The target is UPF0102 protein H5P28_12440 from Cerasicoccaceae.

Target sequence: MMLEKLGLRAPSDRAGRGRFGERKAAAFLRKKGYRVLVRNWRAGHDELDLVCQEGEVLVFVEVRTRDESALVGGFHSVTEEKKTRLRRACRAYLKQLRKHPAHTRFDIVELRLGQRGDFALYHHPNVSLFNQT

Starting nanobody, numbered sequentially along the chain: QVQLVESGGGLVQAGGSLRLSCAASGATLPIDEWTWFRQAPGKEREFVAAVLTSSGSTTYLPSVKGRFTISRDNAKNTVYLQMSSLKPEDTAVYYCGGMIINLRGNPSLHNYWGQGTQVTVSS

Structure prediction before any mutation:
Amino acid sequence: MMLEKLGLRAPSDRAGRGRFGERKAAAFLRKKGYRVLVRNWRAGHDELDLVCQEGEVLVFVEVRTRDESALVGGFHSVTEEKKTRLRRACRAYLKQLRKHPAHTRFDIVELRLGQRGDFALYHHPNVSLFNQT
Amino acid sequence: QVQLVESGGGLVQAGGSLRLSCAASGATLPIDEWTWFRQAPGKEREFVAAVLTSSGSTTYLPSVKGRFTISRDNAKNTVYLQMSSLKPEDTAVYYCGGMIINLRGNPSLHNYWGQGTQVTVSS
């Protein structure tokens, strides 16, 4: 485990905040009984934050940071453009698997930053990604 | 409310030793991961060591590996950092971090930091 790479600095930019959130999301999901198969998977222009296994279900996880200074709404939604890229990335990951999973699912882990590096995580299982209608 | 309190800092000559402690109070659940970070004047905060309470697995900053030992006492909800062969470059404010994963009710993860303890290593 590369803790110093993923946790070496307080979040000081968006890329650093993303990697910090992914590390903590992985720890959170492991405690919930998920097996984390890969973090930060990349193939060409396709990216997946986490890919996990929960029983017979292969779970794709997007980690999102919520800006606590936001006034209205209080969270960010995944855009249709991002959803299209995520679907492509999920298909690319599935294509390279030797064994087809019985089920797939898409989850969101939301990170809410507090002061002085304090934070909380919330898990939103089974978010609609594969149902395009 | 969870509070982390560090202690054991101070002034020590190069080559000397110190033992830092950090106790969690107000927690109804055990800490799942303890961390130590440090911040020297004019520098960014730097990871030093971590321990998982369930497995006892540890990770160290390469420059302190072999000189520092992280350990914990789960019954006292306390983490320690034994520092040996101290060097002037180890001079910093040392911060304790604690992560709690709560699976009861609506599951959440919370990460807390202490206020820090000063370690000064004179040449």

Every structure and binding outcome described here comes from computational prediction rather than measurement.

## Round 1: Leu109→Ile

The edit Leu109→Ile, in the binder's CDR3, gives a large predicted loss. Leu109 rests against target Phe28, on a helix, and Phe119 and Leu121, on a strand, while its backbone hydrogen-bonds to that of Leu121. With isoleucine, the binder has no reliable placement. Both side chains are hydrophobic and equal in size, so the site probably selects for shape.

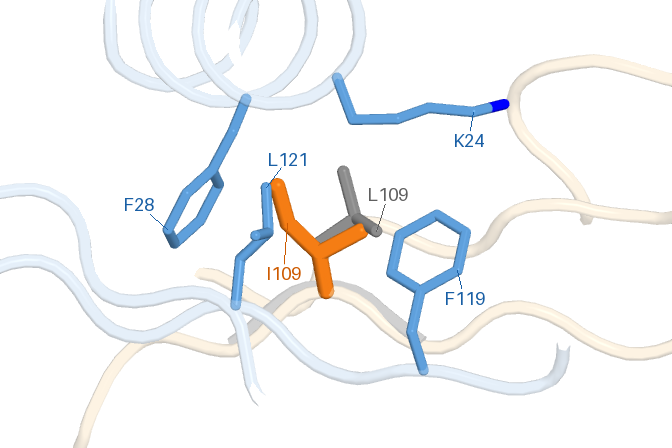
Leu109→Ile laid onto the earlier pose, with the old side chain gray, the new one orange, and target Lys24, Phe28, Phe119 and Leu121 blue. Each close-up shows one of several predicted models, with close polar atoms joined by dashes; a bond that most other predictions lack is treated as absent in the text.

## Round 2: Arg104→Ser/Asn111→Phe

The CDR3 pair Arg104→Ser/Asn111→Phe brings a predicted gain and becomes the baseline. Position 104 makes no lasting target contact in either form. Phe111 keeps the asparagine's packing and backbone hydrogen bond with target Phe119, and also reaches Phe20 and Lys24 on the helix. In the binder's framework, Phe37 meets target Phe20, Glu44 forms a salt bridge with target Arg9, and Trp113 hydrogen-bonds to the backbone of target Gly117. An aromatic ring spanning helix and strand is a plausible cause, although the two edits are not tested separately.

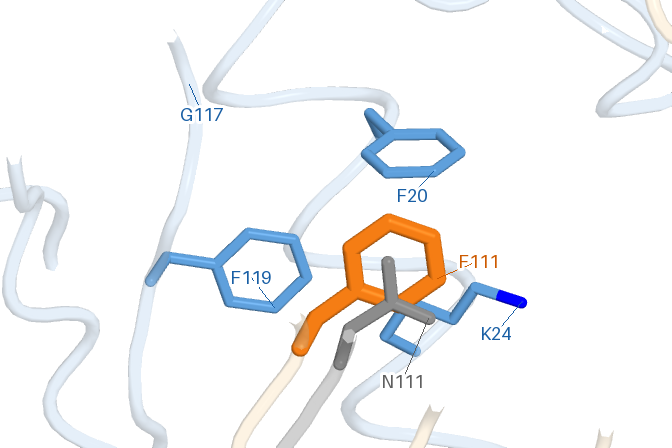
Asn111→Phe beside target Phe20, Lys24, Gly117 and Phe119.

## Round 3: Leu109→Phe

A large predicted loss follows Leu109→Phe. The baseline's leucine lies against target Phe28 and Leu121, whereas the variant cannot be placed with confidence. Phenylalanine is also nonpolar, but its rigid ring may be too bulky for the space between helix and strand.

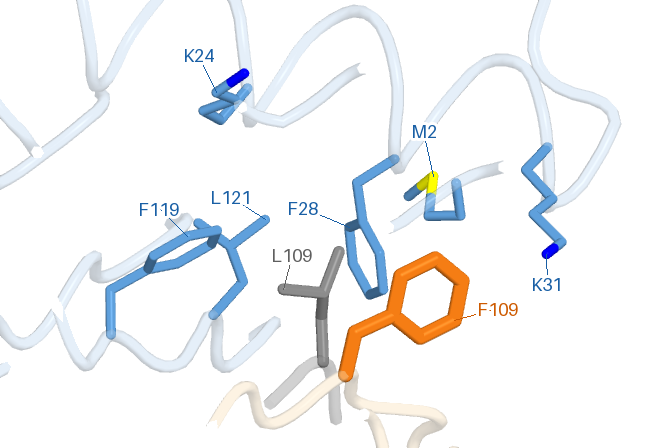
Leu109→Phe among target Lys24, Phe28, Lys31, Phe119 and Leu121.

## Round 4: His110→Met/Tyr112→Arg

Combining His110→Met/Tyr112→Arg in CDR3 produces a large predicted loss. His110 sits against target Ala120, but methionine only grazes that residue and Phe119. Arg112 touches target Asp118 as the tyrosine does, with no salt bridge appearing despite their opposite charges.

The binder shifts, picking up contacts with target Leu3, Glu4 and Phe28. Its Glu33 and Glu44 lose their salt bridges to target Lys24 and Arg9, and its Phe37 leaves target Phe20. Either edit could be responsible.

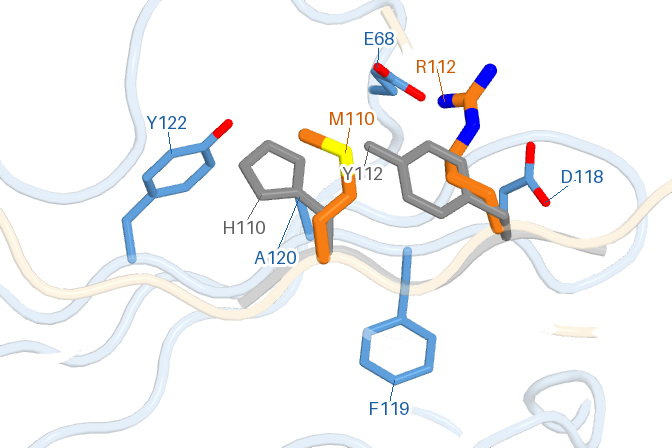
His110→Met/Tyr112→Arg near target Asp118, Phe119, Ala120 and Tyr122.

## Round 5: Ser108→Trp

Ser108→Trp, in CDR3, leaves predicted binding essentially unchanged, and the baseline keeps serine. Both residues lean on Tyr122 of the target strand, and binder Leu103 adds a contact with target Lys31. The position seems to have room for a large ring, but the extra bulk finds no new partner.

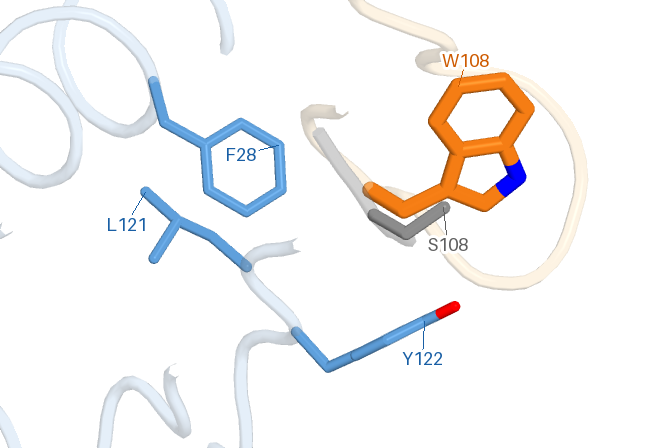
Ser108→Trp with target Phe28, Leu121 and Tyr122.

## Round 6: Asn106→Lys/Leu109→Asn

With Asn106→Lys/Leu109→Asn, both in CDR3, the design suffers a large predicted loss. In the baseline, Asn106 only brushes target Tyr122 and His123, while Leu109 is seated against target Phe28 and Leu121. No dependable arrangement emerges for the variant. A polar amide in the leucine's hydrophobic site is the likelier problem, though the lysine may contribute.

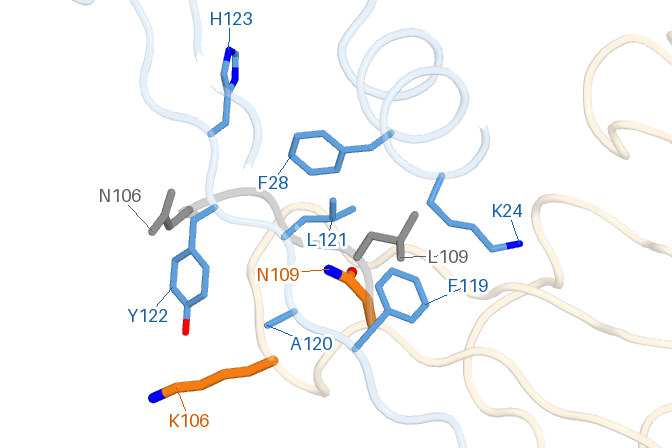
Asn106→Lys/Leu109→Asn near target Phe28, Leu121, Tyr122 and His123.

## Round 7: Met99→Ile/His110→Ile

The CDR3 edits Met99→Ile/His110→Ile result in a predicted loss. Ile99 makes fuller contact with target Lys24 than the methionine does, and binder Leu103 meets target Lys31. Along the target strand, however, Ile110 merely skims Phe119 and Ala120, giving up the histidine's packing on Ala120, and binder Tyr112 parts from target Asp118. The looser fit on the strand may outweigh the additions on the helix, but neither edit can be blamed alone.

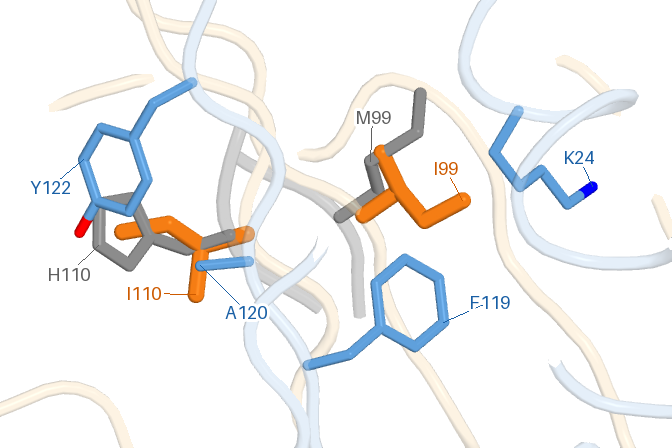
Met99→Ile/His110→Ile with target Lys24, Phe119, Ala120 and Tyr122.

## Round 8: Ser108→Ala

Ser108→Ala yields a predicted gain and is carried into the baseline. Alanine keeps the contact with target Tyr122 while the surrounding loop adjusts. Binder Leu103, Asn106 and Leu109 gain contacts with target Lys31, Tyr122 and Lys24, respectively, and binder Pro107 loses its contact with target Lys32. A compact methyl group may let the loop settle against the tyrosine better than either a polar serine or a bulky tryptophan does.

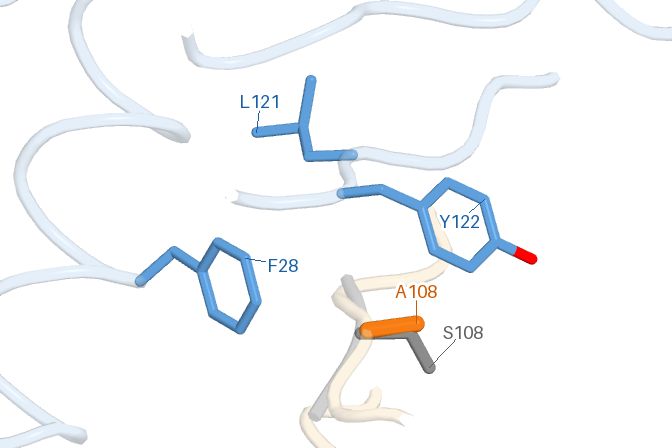
Ser108→Ala beside target Phe28, Leu121 and Tyr122.

## Round 9: Ile101→Thr/Asn106→Gly

Introducing Ile101→Thr/Asn106→Gly into CDR3 causes a large predicted loss. In the baseline, Ile101 covers Phe28 and Lys31 on the target helix, and Asn106 rests on target Tyr122. The variant's position on the target is uncertain. Threonine makes a hydrophobic contact smaller and more polar, while glycine removes a side chain and frees the backbone, so either could unsettle the loop.

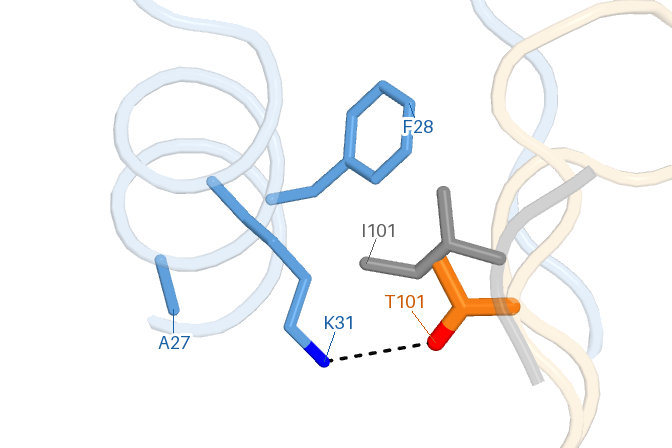
Ile101→Thr facing target Ala27, Phe28 and Lys31.

## Round 10: Ile101→Leu/Phe111→Asp

The outcome of Ile101→Leu/Phe111→Asp is a large predicted loss. Ile101 contacts target Phe28 and Lys31, Phe111 contacts target Phe20, Lys24 and Phe119, and replacing both leaves no convincing model of the complex. Aspartate could in principle pair with that Lys24, but it puts a charge beside two aromatic rings, where shedding water is probably costly. The altered branching at position 101 may also matter.

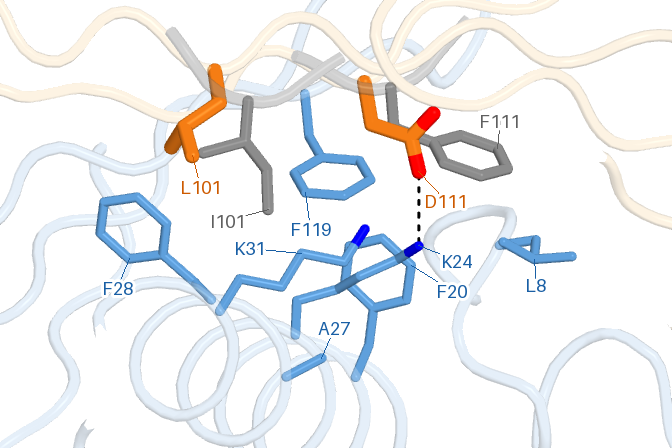
Ile101→Leu/Phe111→Asp among target Phe20, Lys24, Phe28, Lys31 and Phe119.

## Round 11: Ala108→Gly

Ala108→Gly leads to a large predicted loss. Where alanine presses on target Tyr122, glycine makes only glancing contact with Phe28, Leu121 and Tyr122. Binder Pro107 also leaves target Phe28, and framework Gly114 loses its backbone hydrogen bond to target Arg116. Serine, tryptophan and alanine all keep the tyrosine contact, which suggests that at least a beta carbon is needed, for packing or for restraining the loop.

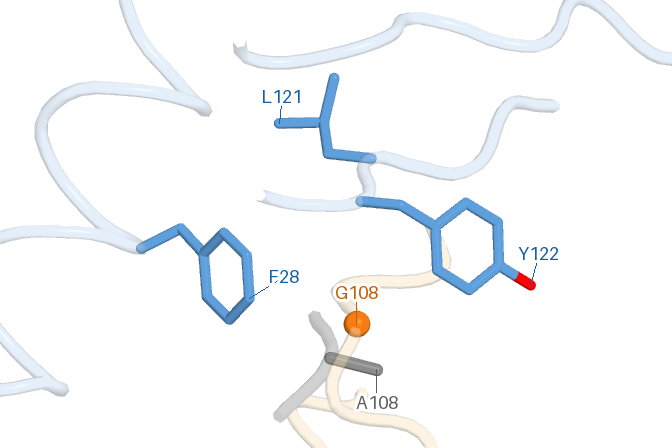
Ala108→Gly with target Phe28, Leu121 and Tyr122.

## Round 12: Phe111→Trp

Phe111→Trp is about neutral for predicted binding and is not adopted. Tryptophan meets the same target residues, Phe20, Lys24 and Phe119, and keeps the backbone hydrogen bond to Phe119, although binder Gly114 loses its bond to target Arg116. The larger ring appears to fit without adding anything useful.

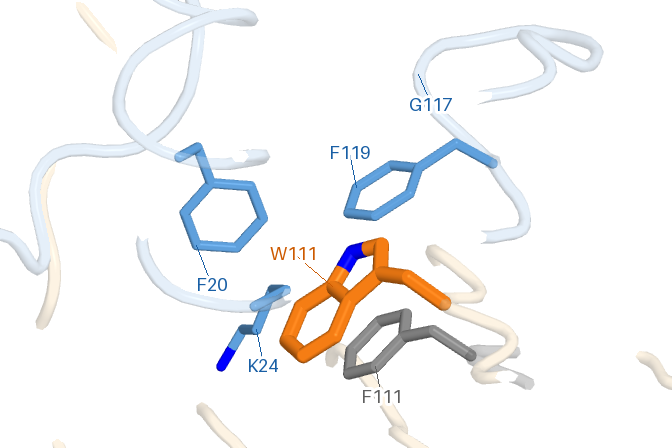
Phe111→Trp beside target Phe20, Lys24, Gly117 and Phe119.

## Round 13: Phe111→Tyr

Predicted binding holds roughly level with Phe111→Tyr, so phenylalanine stays. Tyrosine preserves the packing against target Phe20, Lys24 and Phe119 and the backbone pairing, while the bond from binder Gly114 to target Arg116 again disappears. With three aromatic residues faring alike, the ring itself seems to matter more than its size or polar groups.

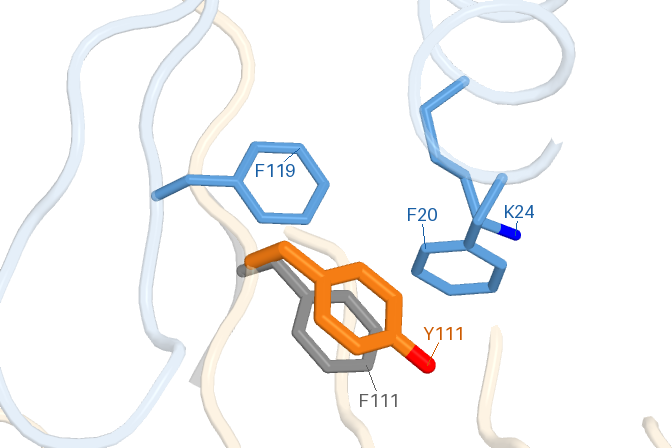
Phe111→Tyr with target Phe20, Lys24 and Phe119.

## Round 14: Ala108→Met/Leu109→Asp

Ala108→Met/Leu109→Asp incurs a large predicted loss. The baseline holds Ala108 against target Tyr122 and Leu109 against target Lys24, Phe28 and Leu121, but the variant finds no well-defined binding position. Since position 108 tolerates tryptophan in round 5, a charge in the leucine's hydrophobic site is the more probable cause, though methionine is not tested alone.

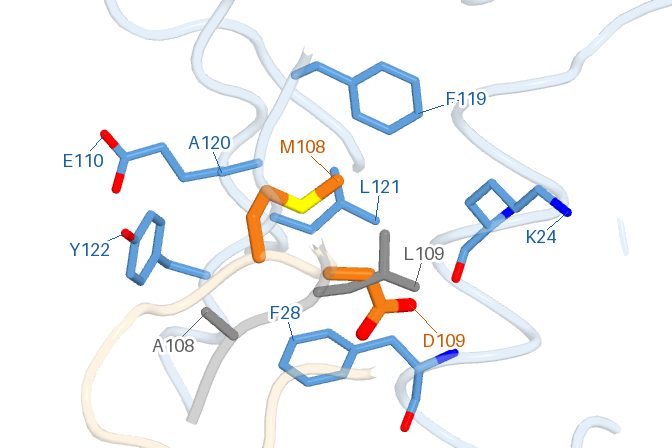
Ala108→Met/Leu109→Asp laid onto the earlier pose, near target Lys24, Phe28, Leu121 and Tyr122.

## Round 15: Ile101→Lys

Ile101→Lys gives a large predicted loss. Isoleucine lies across target Phe28 and Lys31, and with lysine the complex can no longer be modelled reliably. The edit probably sacrifices compact hydrophobic packing while bringing a positive charge close to that of target Lys31. As a single edit, it shows that position 101 matters in its own right.

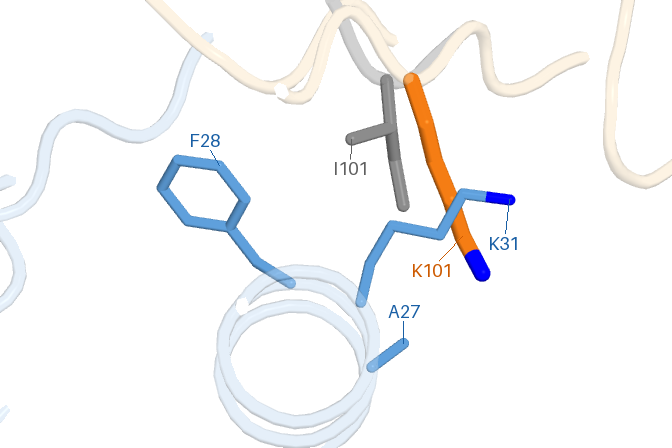
Ile101→Lys laid onto the earlier pose, facing target Ala27, Phe28 and Lys31.

## The resulting design

The best design carries Arg104→Ser/Ser108→Ala/Asn111→Phe, from rounds 2 and 8. It shows a large predicted gain over the starting nanobody, and its interface is modelled with confidence.

Final sequence: QVQLVESGGGLVQAGGSLRLSCAASGATLPIDEWTWFRQAPGKEREFVAAVLTSSGSTTYLPSVKGRFTISRDNAKNTVYLQMSSLKPEDTAVYYCGGMIINLSGNPALHFYWGQGTQVTVSS

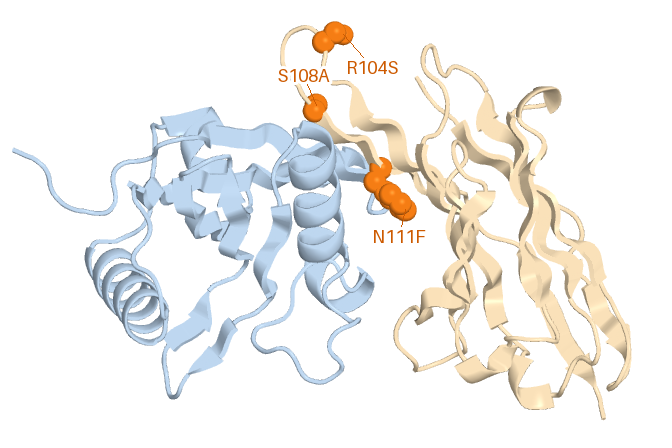
The final complex, with the target pale blue, the binder pale orange, and side chains that differ from the start as orange spheres.

The predictions favor a binder whose CDR3 pairs its backbone with the target strand at Phe119 and Leu121 and lays hydrophobic side chains against the neighboring helix. Binder positions 101, 109 and 111 appear to carry this interface. Position 101 does best with isoleucine, over target Phe28 and Lys31. Position 109 calls for leucine, among target Lys24, Phe28 and Leu121. Position 111 suits phenylalanine, tyrosine or tryptophan, spanning target Phe20, Lys24 and Phe119.

Around this core, alanine is the preferred residue tried at binder position 108, against target Tyr122. Binder His110 and Tyr112, on target Ala120 and Asp118, seem worth keeping, although the evidence comes only from paired edits. The modelled interface also includes a salt bridge from CDR1 Glu33 to target Lys24, and packing of framework Phe37 and Trp113 against target Phe20, none of which is tested directly.

The predictions disfavor isoleucine or phenylalanine at binder position 109, glycine at 108 and lysine at 101. Less certainly, paired edits argue against asparagine or aspartate at 109, aspartate at 111, and threonine or leucine at 101. Although the target helix is rich in lysine, the favored CDR3 meets it mainly with well-fitted nonpolar side chains.